# Reading a nanobody interface on a toxin-antitoxin protein

A glutamate projects from a helix of the target, a charged side chain with a phenylalanine and a tyrosine for neighbours. It belongs to a component of a toxin-antitoxin plasmid stabilization module from Micromonosporaceae, and the binder is a nanobody.

Target sequence: MGKRVARDEFLSLPEAGQAALHDLFTRYENGRERAGEVEPVKDTDLWEFRVQVGTNPFRAYFFKDGPKYVIVVVCTYKNQRKMSKTDKSTARRRMASWRAQGVD

Starting nanobody: QVQLVESGGGMVQPGGSLRLSCAASGFTVGLRLESWVRRAPGKGPEWVSTIEFDGSEKSYADSVKGRFTISRDNAKNTLYLQMNSLKPEDTALYYCARGFLFGGSYFYSHWGQGTQVTVSS

Structure prediction before any mutation:
């Protein structure tokens, strides 16, 4: 496998953001995500995990690879309502790379 | 709603092999990891092996390196532990667990019920 760039992005987040995202991942895996926490990204195959810690928003962008697979491709903390063009391009590139590797 | 169910334990003679399975219900977020942890009679939990879900990075306790192989079939959402050259000291209740890396430590959010491995003459 190549480098784990989204993992490195995640580990570089403030610890509060990491903890909040892991809590959301657990809620999502258990079907207990709260309203607004998991949303599709318009006009893409991407989805967004959304958490807030105080005034600090944290985002993890993902795509679904089959019915049992959620692949996180970009992690950020940015004070923006919409996913940036740069993050979209990065997420799409990483999604293509994942699919080309044929991870099974 | 995630449930982890281990299977494949049993009795085997020293030098033998077993393959443990851990079937997961539900889906997996790619920044998580899965581990095998064992409890020998009268002892606390001992970490055995970890695989990171979306990168296939694998690690092993020194006591099992070269003998055990962790793997995952993502299509079946199933974790495996191939155990070769088994020794009496490998006798334990083997659990699969799902969790994450935080602050340099593994934290586990879901555990299975365990499957017994007994290595004896």
């Amino acid at each position: 496998m190549g480098k784990r760039v989204a993992r490195d992005e995640f580990l570089s987040l403030p610890e509060a953001g990491q903890a909040a995202l892991h809590d959301l991942f657990t809620r999502y895996e258990n079907g207990r995500e709260r309203a607004g926490e998991v949303e599709p990204v318009k006009d893409t195959d991407l989805w967004e995990f959304r958490v807030q810690v105080g005034t600090n928003p944290f985002r993890a962008y993902f795509f679904k690879d089959g019915p049992k697979y959620v692949i996180v491709v970009v992690c950020t903390y940015k004070n923006q309502r919409k996913m940036s063009k740069t993050d979209k391009s990065t997420a799409r590139r990483r999604m293509a790379s994942w699919r080309a590797q044929g991870v099974d | 709603q995630v449930q982890l169910v281990e299977s494949g334990g049993g009795m085997v003679q020293p030098g033998g092999s077993l393959r443990l399975s851990c079937a997961a219900s539900g889906f997996t977020v790619g920044l998580r990891l899965e581990s095998w942890v064992r409890r020998a009679p009268g002892k606390g939990p001992e970490w055995v092996s970890t695989i990171e879900f979306d990168g296939s990075e694998k690690s092993y306790a020194d006591s099992v390196k070269g003998r055990f192989t962790i793997s995952r079939d993502n299509a079946k959402n199933t974790l495996y532990l191939q155990m070769n050259s088994l020794k009496p000291e490998d006798t334990a209740l083997y659990y699969c667990a799902r969790g994450f890396l935080f602050g340099g430590s593994y934290f586990y959010s879901h555990w299975g019920q365990g499957t017994q491995v007994t290595v004896s003459s």

All structures and effects on binding described here come from computation, with nothing measured. Residues are numbered sequentially along each chain, without an antibody numbering scheme.

The glutamate is target Glu29, which initially forms salt bridges with binder Arg32 and Arg98. Of the three binding loops, CDR1 spans that helix and the strand around target Val70, CDR2 reaches target Arg7, and CDR3 extends along target Glu15 to His22.

## Trial 1: Phe27→Asp and Arg32→Glu

With Phe27→Asp and Arg32→Glu in CDR1, the nanobody is predicted to bind worse. Phe27 normally rests against target Tyr28, Glu29, Lys68 and Val70, while Arg32 pairs with Glu29. The variant cannot be placed reliably, but two new acids near a glutamate would plausibly repel it. The starting design remains the current lead.

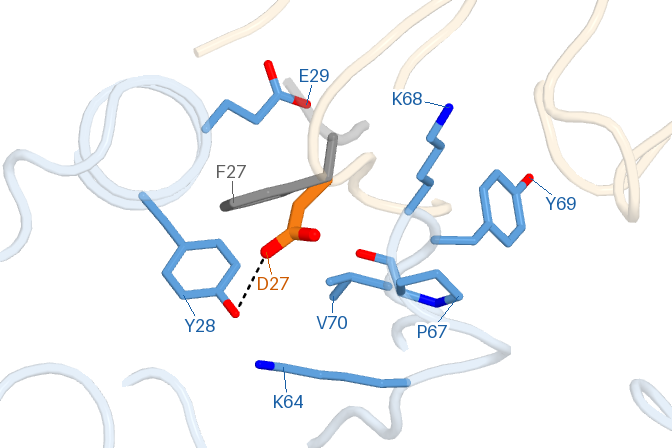
Phe27→Asp near target Tyr28, Glu29 and Lys68, with the old side chain gray, the new one orange and target residues blue. These views use one predicted model apiece and draw its polar contacts as dashes; some don't hold up in repeat predictions, and the text doesn't count them.

## Trial 2: Ser56→Asp and Phe102→Leu

Combining Ser56→Asp in CDR2 with Phe102→Leu in CDR3 is expected to give a far stronger binder, and both substitutions enter the current lead. Ser56 grazes target Met1 and Arg4, whereas Asp56 has no consistent partner. Leu102 keeps the phenylalanine's packing against target Glu15 and Gln18 but loses Ala19. These contacts do not explain the gain.

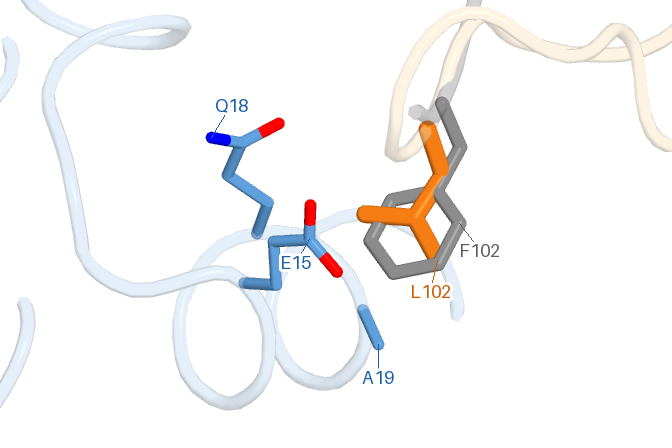
Phe102→Leu beside target Glu15, Gln18 and Ala19.

## Trial 3: Val29→Phe and Gly103→Ser

Val29→Phe in CDR1 and Gly103→Ser in CDR3 yield a design predicted to bind worse than the current lead. The ring keeps valine's packing with target Phe25, Glu29 and Phe49 and adds Tyr28, but a backbone hydrogen bond to Glu29 disappears. Ser103 gains a hydrogen bond to target Glu15. Extra bulk may disturb CDR1 enough to outweigh both additions.

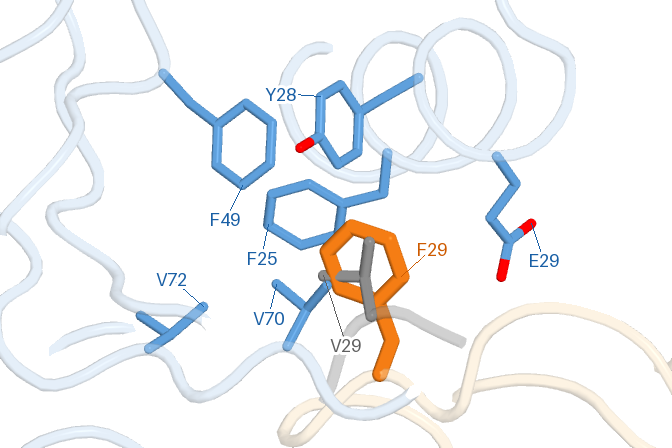
Val29→Phe among target Phe25, Tyr28, Glu29 and Phe49.

## Trial 4: Thr28→Gln and Arg98→Lys

The design carrying Thr28→Gln in CDR1 and Arg98→Lys in CDR3 is expected to be a weaker binder. Gln28 reaches target Tyr69 and Ile71, where threonine makes little contact, and Lys98 retains the salt bridge to target Glu29. However, binder Phe27 loses its packing with target Tyr28 and Glu29, which may account for the cost.

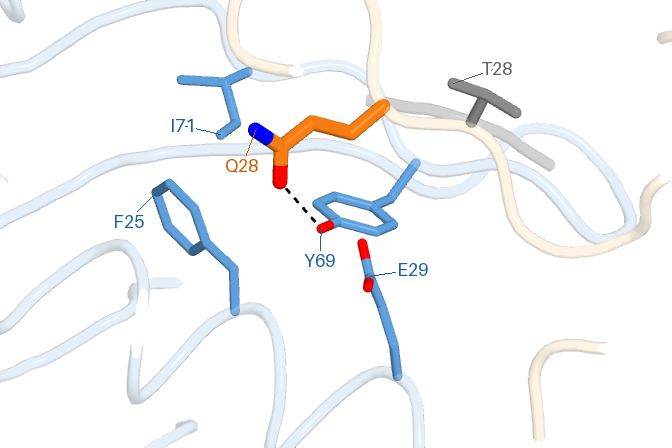
Thr28→Gln near target Tyr69 and Ile71, with the old binder superimposed on the new pose.

## Trial 5: Arg32→Tyr and Phe53→Trp

After Arg32→Tyr in CDR1 and Phe53→Trp in CDR2, predicted binding is far worse. Arg32 does three jobs: it lies against target Phe25, hydrogen-bonds to Thr26 and pairs with Glu29. Phe53 has no stable contact in the current lead. No dependable pose emerges, and the lost positive charge is one likely cause.

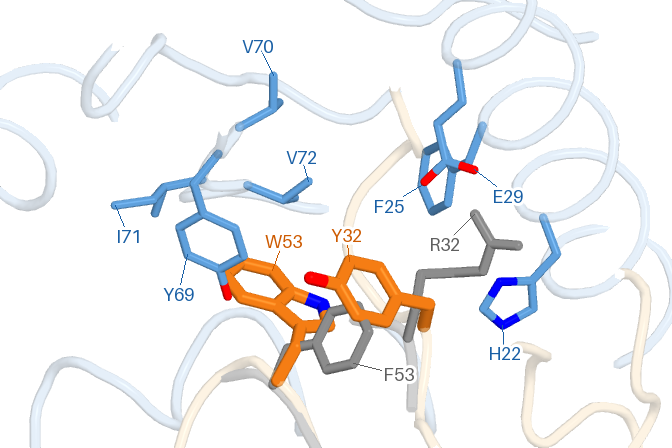
Arg32→Tyr and Phe53→Trp overlaid on the earlier pose, with target Phe25, Glu29 and Tyr69.

## Trial 6: Leu31→Ser and Arg32→Tyr

Pairing Leu31→Ser with Arg32→Tyr in CDR1 is expected to make a much weaker binder. Leu31 nestles against target Arg7, Phe10 and Phe25, a largely nonpolar patch that small, polar serine would probably cover poorly. The new contacts are uncertain, and serine's effect cannot be separated from the loss of arginine.

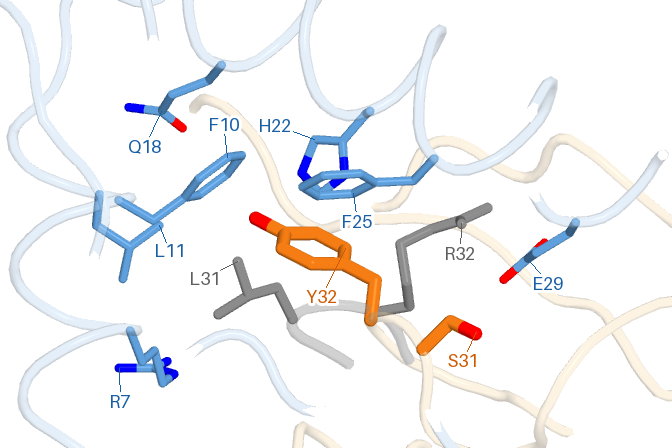
Leu31→Ser and Arg32→Tyr overlaid on the earlier pose, with target Phe10, Phe25 and Glu29.

## Trial 7: Val29→Asn and His110→Gln

With Val29→Asn in CDR1 and His110→Gln in CDR3, the design is predicted to bind far worse. His110 only brushes target Thr26 and Asn30, while Val29 sits against target Phe25 and Phe49. The variant's placement is unresolved, but burying a polar amide beside those rings could be costly.

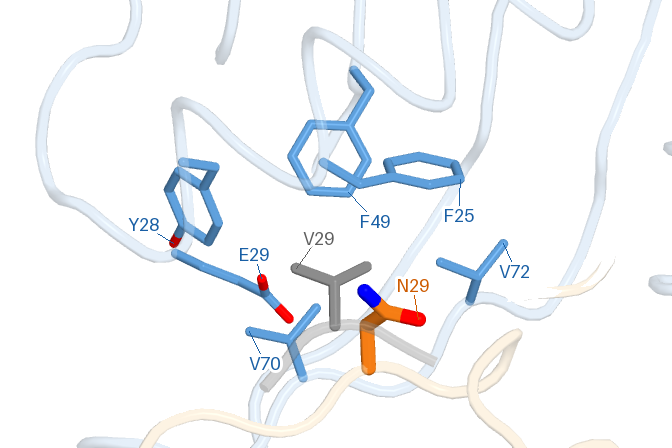
Val29→Asn near target Phe25, Glu29 and Phe49.

## Trial 8: Arg32→Ile and Glu57→Thr

Arg32→Ile in CDR1 plus Glu57→Thr in CDR2 gives what is expected to be a far weaker binder. Glu57 makes only glancing contact with target Arg4 here. Isoleucine might cover target Phe25, but it cannot reproduce arginine's polar bonds to Thr26 and Glu29. There is no trustworthy pose to check this against.

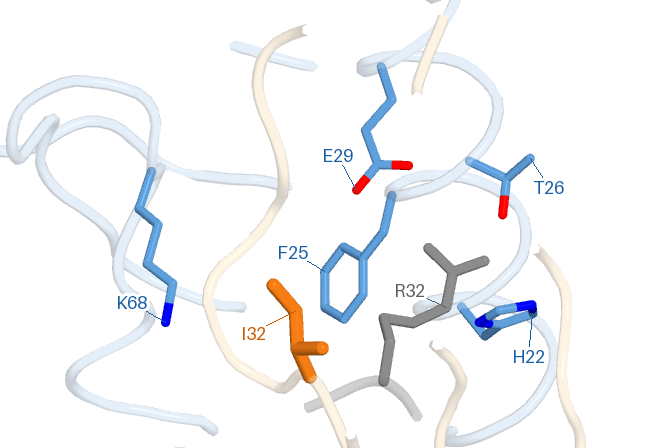
Arg32→Ile beside target Phe25, Thr26 and Glu29.

## Trial 9: Arg32→Lys and Arg98→Trp

Together, Arg32→Lys and Arg98→Trp make predicted binding much worse. Both replace salt-bridge partners of target Glu29, and the new arrangement is unclear. Tryptophan is uncharged, and lysine, though positive, lacks the broad guanidinium group that may help Arg32 engage several residues at once.

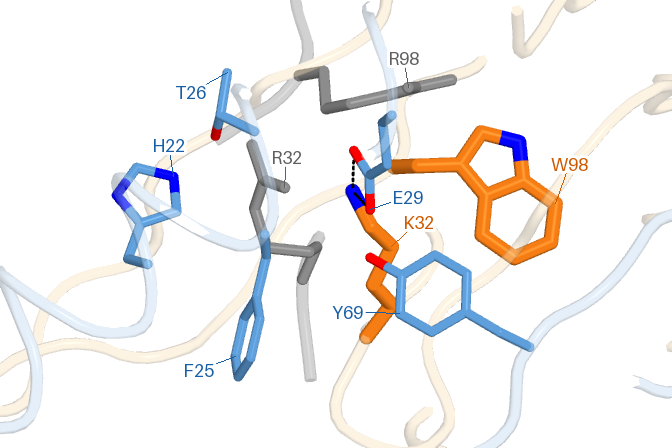
Arg32→Lys and Arg98→Trp around target Phe25, Thr26 and Glu29.

## Trial 10: Gly30→Asn and Ser109→Thr

Given Gly30→Asn in CDR1 and Ser109→Thr in CDR3, the nanobody is predicted to bind better, and it becomes the current lead. Gly30 only skims target Phe25 and Tyr69 in the preceding lead. Binder Asn30 pairs backbone to backbone with target Val70, packs against Ile71 and Val72, and hydrogen-bonds to the Val72 backbone.

Nearby, binder Arg32 gains a hydrogen bond to target His22, although binder Val29 gives up its bond to Glu29 and its contact with Phe49. Position 109 hardly meets target Thr26 with either side chain. Anchoring CDR1 to the strand is therefore the likelier explanation, though neither substitution is tested alone.

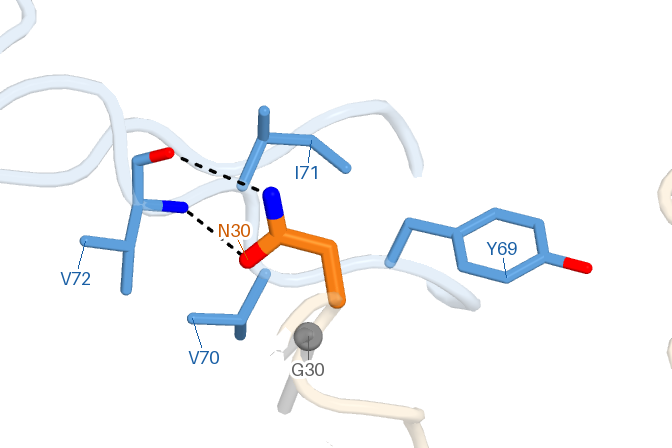
Gly30→Asn along target Tyr69, Val70, Ile71 and Val72.

## Trial 11: Asn30→Leu and Leu31→Lys

The CDR1 substitutions Asn30→Leu and Leu31→Lys are expected to produce a far weaker binder. Leucine cannot make asparagine's side-chain hydrogen bond to target Val72, and lysine brings charge to where Leu31 meets target Phe10, Phe25 and the positive Arg7. Either could matter, but the variant has no well-defined pose.

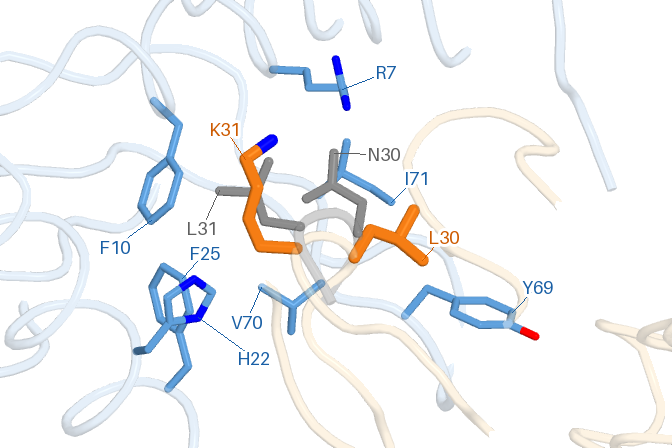
Asn30→Leu and Leu31→Lys near target Arg7, Phe10, Phe25 and Val70.

## Trial 12: Glu52→Arg and Phe100→Ile

A design with Glu52→Arg in CDR2 and Phe100→Ile in CDR3 is predicted to bind much worse. In the current lead, Glu52 forms a salt bridge with target Arg7 and Phe100 leans on target His22. The new contacts cannot be assigned, but reversing the charge probably turns attraction into repulsion.

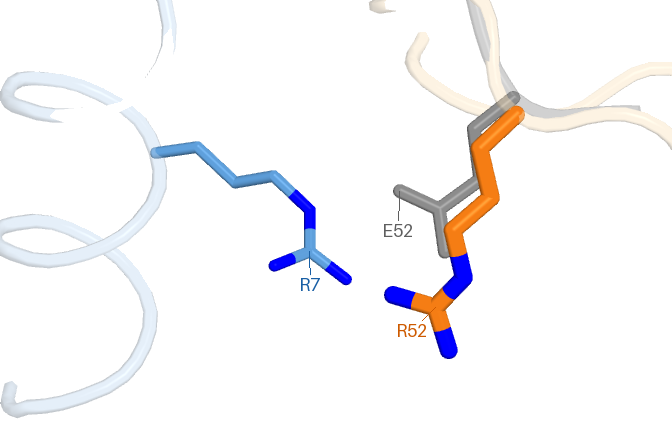
Glu52→Arg overlaid on the earlier pose, beside target Arg7.

## Trial 13: Thr28→Ser and Asn30→Phe

With Thr28→Ser and Asn30→Phe in CDR1, a far weaker binder is expected. Thr28's backbone bonds to target Lys68 and Val70 vanish, as do binder Asn30's bonds to the strand. Phe30 instead contacts target Ala6, Arg7, Phe10, Phe25 and Ile71, while binder Leu31 loses Phe25 and Val72. The ring seems to compete for its neighbour's place.

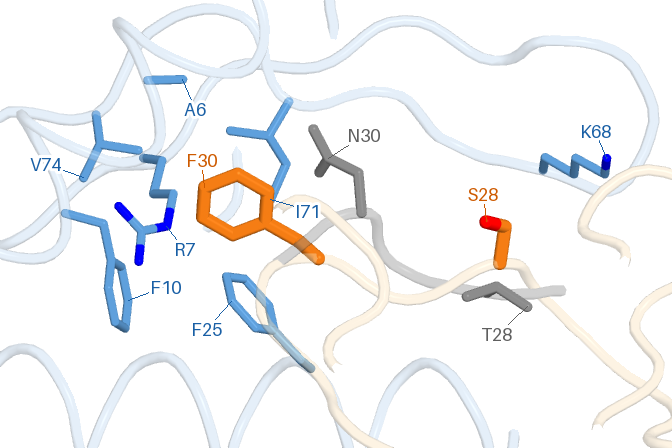
Thr28→Ser and Asn30→Phe with target Phe10, Phe25, Lys68 and Ile71.

## Trial 14: Arg98→Lys and Gly103→Leu

Arg98→Lys and Gly103→Leu, both in CDR3, leave the design predicted to bind far worse. Arg98 pairs with target Glu29, and Gly103 lies just within reach of target Glu15. Lysine keeps that bridge in trial 4, so leucine may be crowding or stiffening the loop, but without a reliable pose this is tentative.

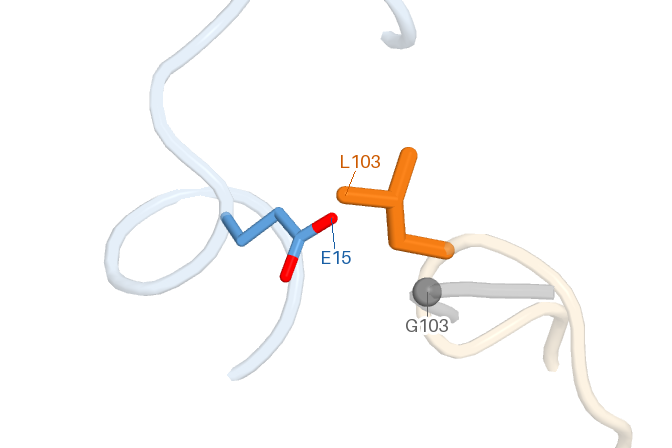
Gly103→Leu overlaid on the earlier pose, near target Glu15.

## Trial 15: Val29→Trp and Glu57→Thr

Introducing Val29→Trp and Glu57→Thr is expected to give a much weaker binder. The nanobody shifts, and Trp29 lies against target Tyr28, Lys64 and Pro67 through Val70, abandoning valine's contacts with Phe25 and Glu29. Thr57 touches target Arg4 and Arg7 but lacks the salt bridges Glu57 makes in the current lead. Excess bulk and lost charge may both contribute.

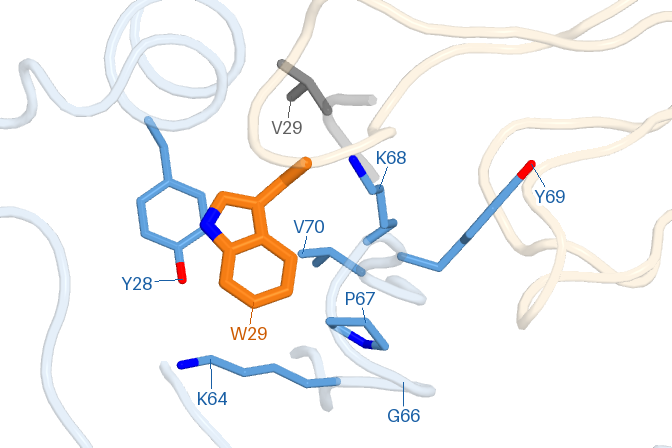
Val29→Trp near target Tyr28, Lys64 and Lys68, with the old binder superimposed on the new pose.

## Trial 16: Arg32→Ser and Phe100→Leu

When Arg32→Ser accompanies Phe100→Leu, the nanobody is predicted to bind far worse. Arginine's network with target His22, Phe25, Thr26 and Glu29 shrinks to a faint contact with Glu29. Leu100 keeps target His22 and adds Phe25, yet the binder moves, and its Thr28 now pairs with target Pro67 and Tyr69. This suggests that Arg32 helps hold CDR1 in register.

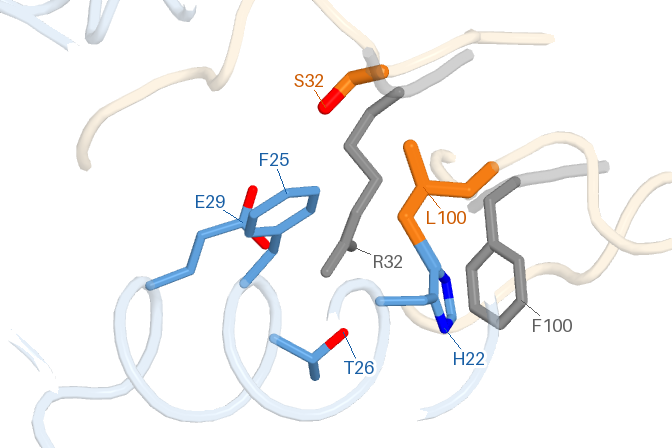
Arg32→Ser and Phe100→Leu beside target His22, Phe25, Thr26 and Glu29.

## Trial 17: Asn30→Phe and Arg32→Leu

Asn30→Phe with Arg32→Leu is expected to be a far weaker combination. The original side chains hydrogen-bond to the target's strand at Val72 and its helix at His22 and Thr26. Neither hydrophobic replacement can do so, which may be why no convincing pose appears.

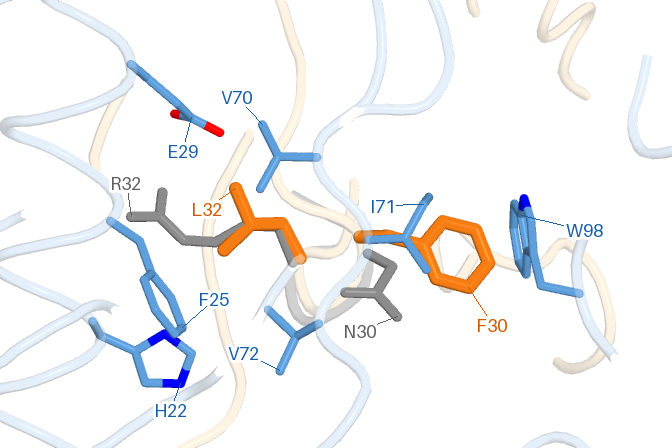
Asn30→Phe and Arg32→Leu near target Phe25, Glu29 and Val72.

## Trial 18: Asn30→Phe and Thr109→Ser

Carrying Asn30→Phe and the reversion Thr109→Ser, the design is predicted to bind much worse. Phe30 preserves the backbone pairing with target Val70 and the packing against Ile71 and Val72, while Ser109 settles against target Thr26. The hydrogen bond to the Val72 backbone is missing, suggesting that packing cannot replace the amide, though the reversion may also contribute.

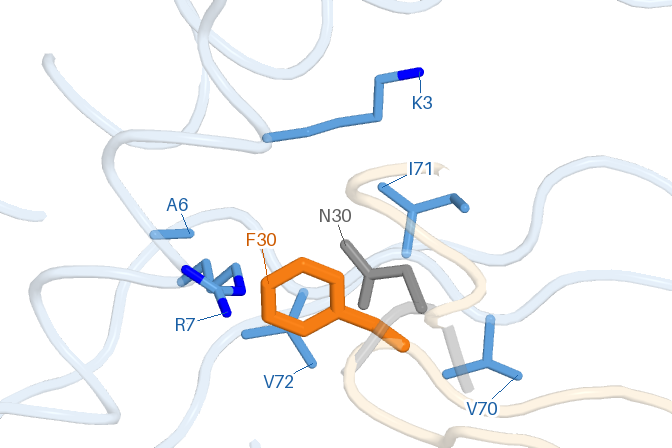
Asn30→Phe beside target Val70, Ile71 and Val72.

## The resulting design and what the target favors

The best design is that of trial 10, carrying Gly30→Asn, Ser56→Asp, Phe102→Leu and Ser109→Thr. It is predicted to bind far better than the starting nanobody, with moderate confidence in the modelled interface.

Final nanobody: QVQLVESGGGMVQPGGSLRLSCAASGFTVNLRLESWVRRAPGKGPEWVSTIEFDGDEKSYADSVKGRFTISRDNAKNTLYLQMNSLKPEDTALYYCARGFLLGGSYFYTHWGQGTQVTVSS

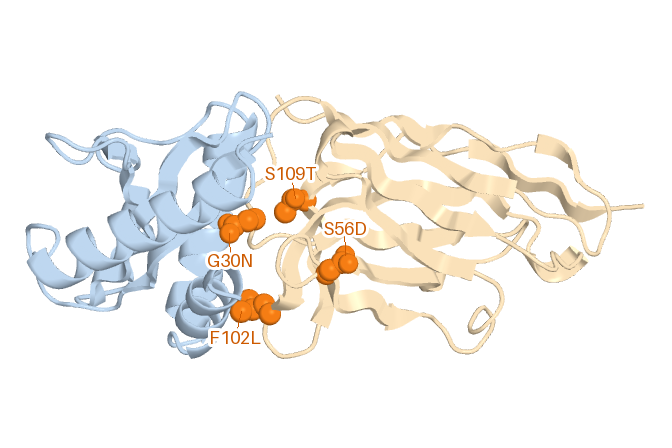
The final complex, with the target pale blue, the binder pale orange and side chains that differ from the start as orange spheres.

The predictions favor a CDR1 that joins the target's helix to its strand. On the binder, that means aromatic Phe27, Thr28 with its backbone paired to the strand, compact nonpolar Val29, hydrogen-bonding Asn30 and hydrophobic Leu31. They also favor matched charges, with binder Arg32 and Arg98 facing target Glu29, and binder Glu52 and Glu57 facing the basic patch of target Arg4 and Arg7. In CDR3, nonpolar Phe100 and Leu102 cover the helical surface from target Glu15 to His22.

Because the substitutions come in pairs, each positional preference is an inference. Within that limit, the predictions argue against replacing either arginine, putting large rings at binder positions 29 or 30, making positions 27, 29 or 31 polar, or bringing like charges together.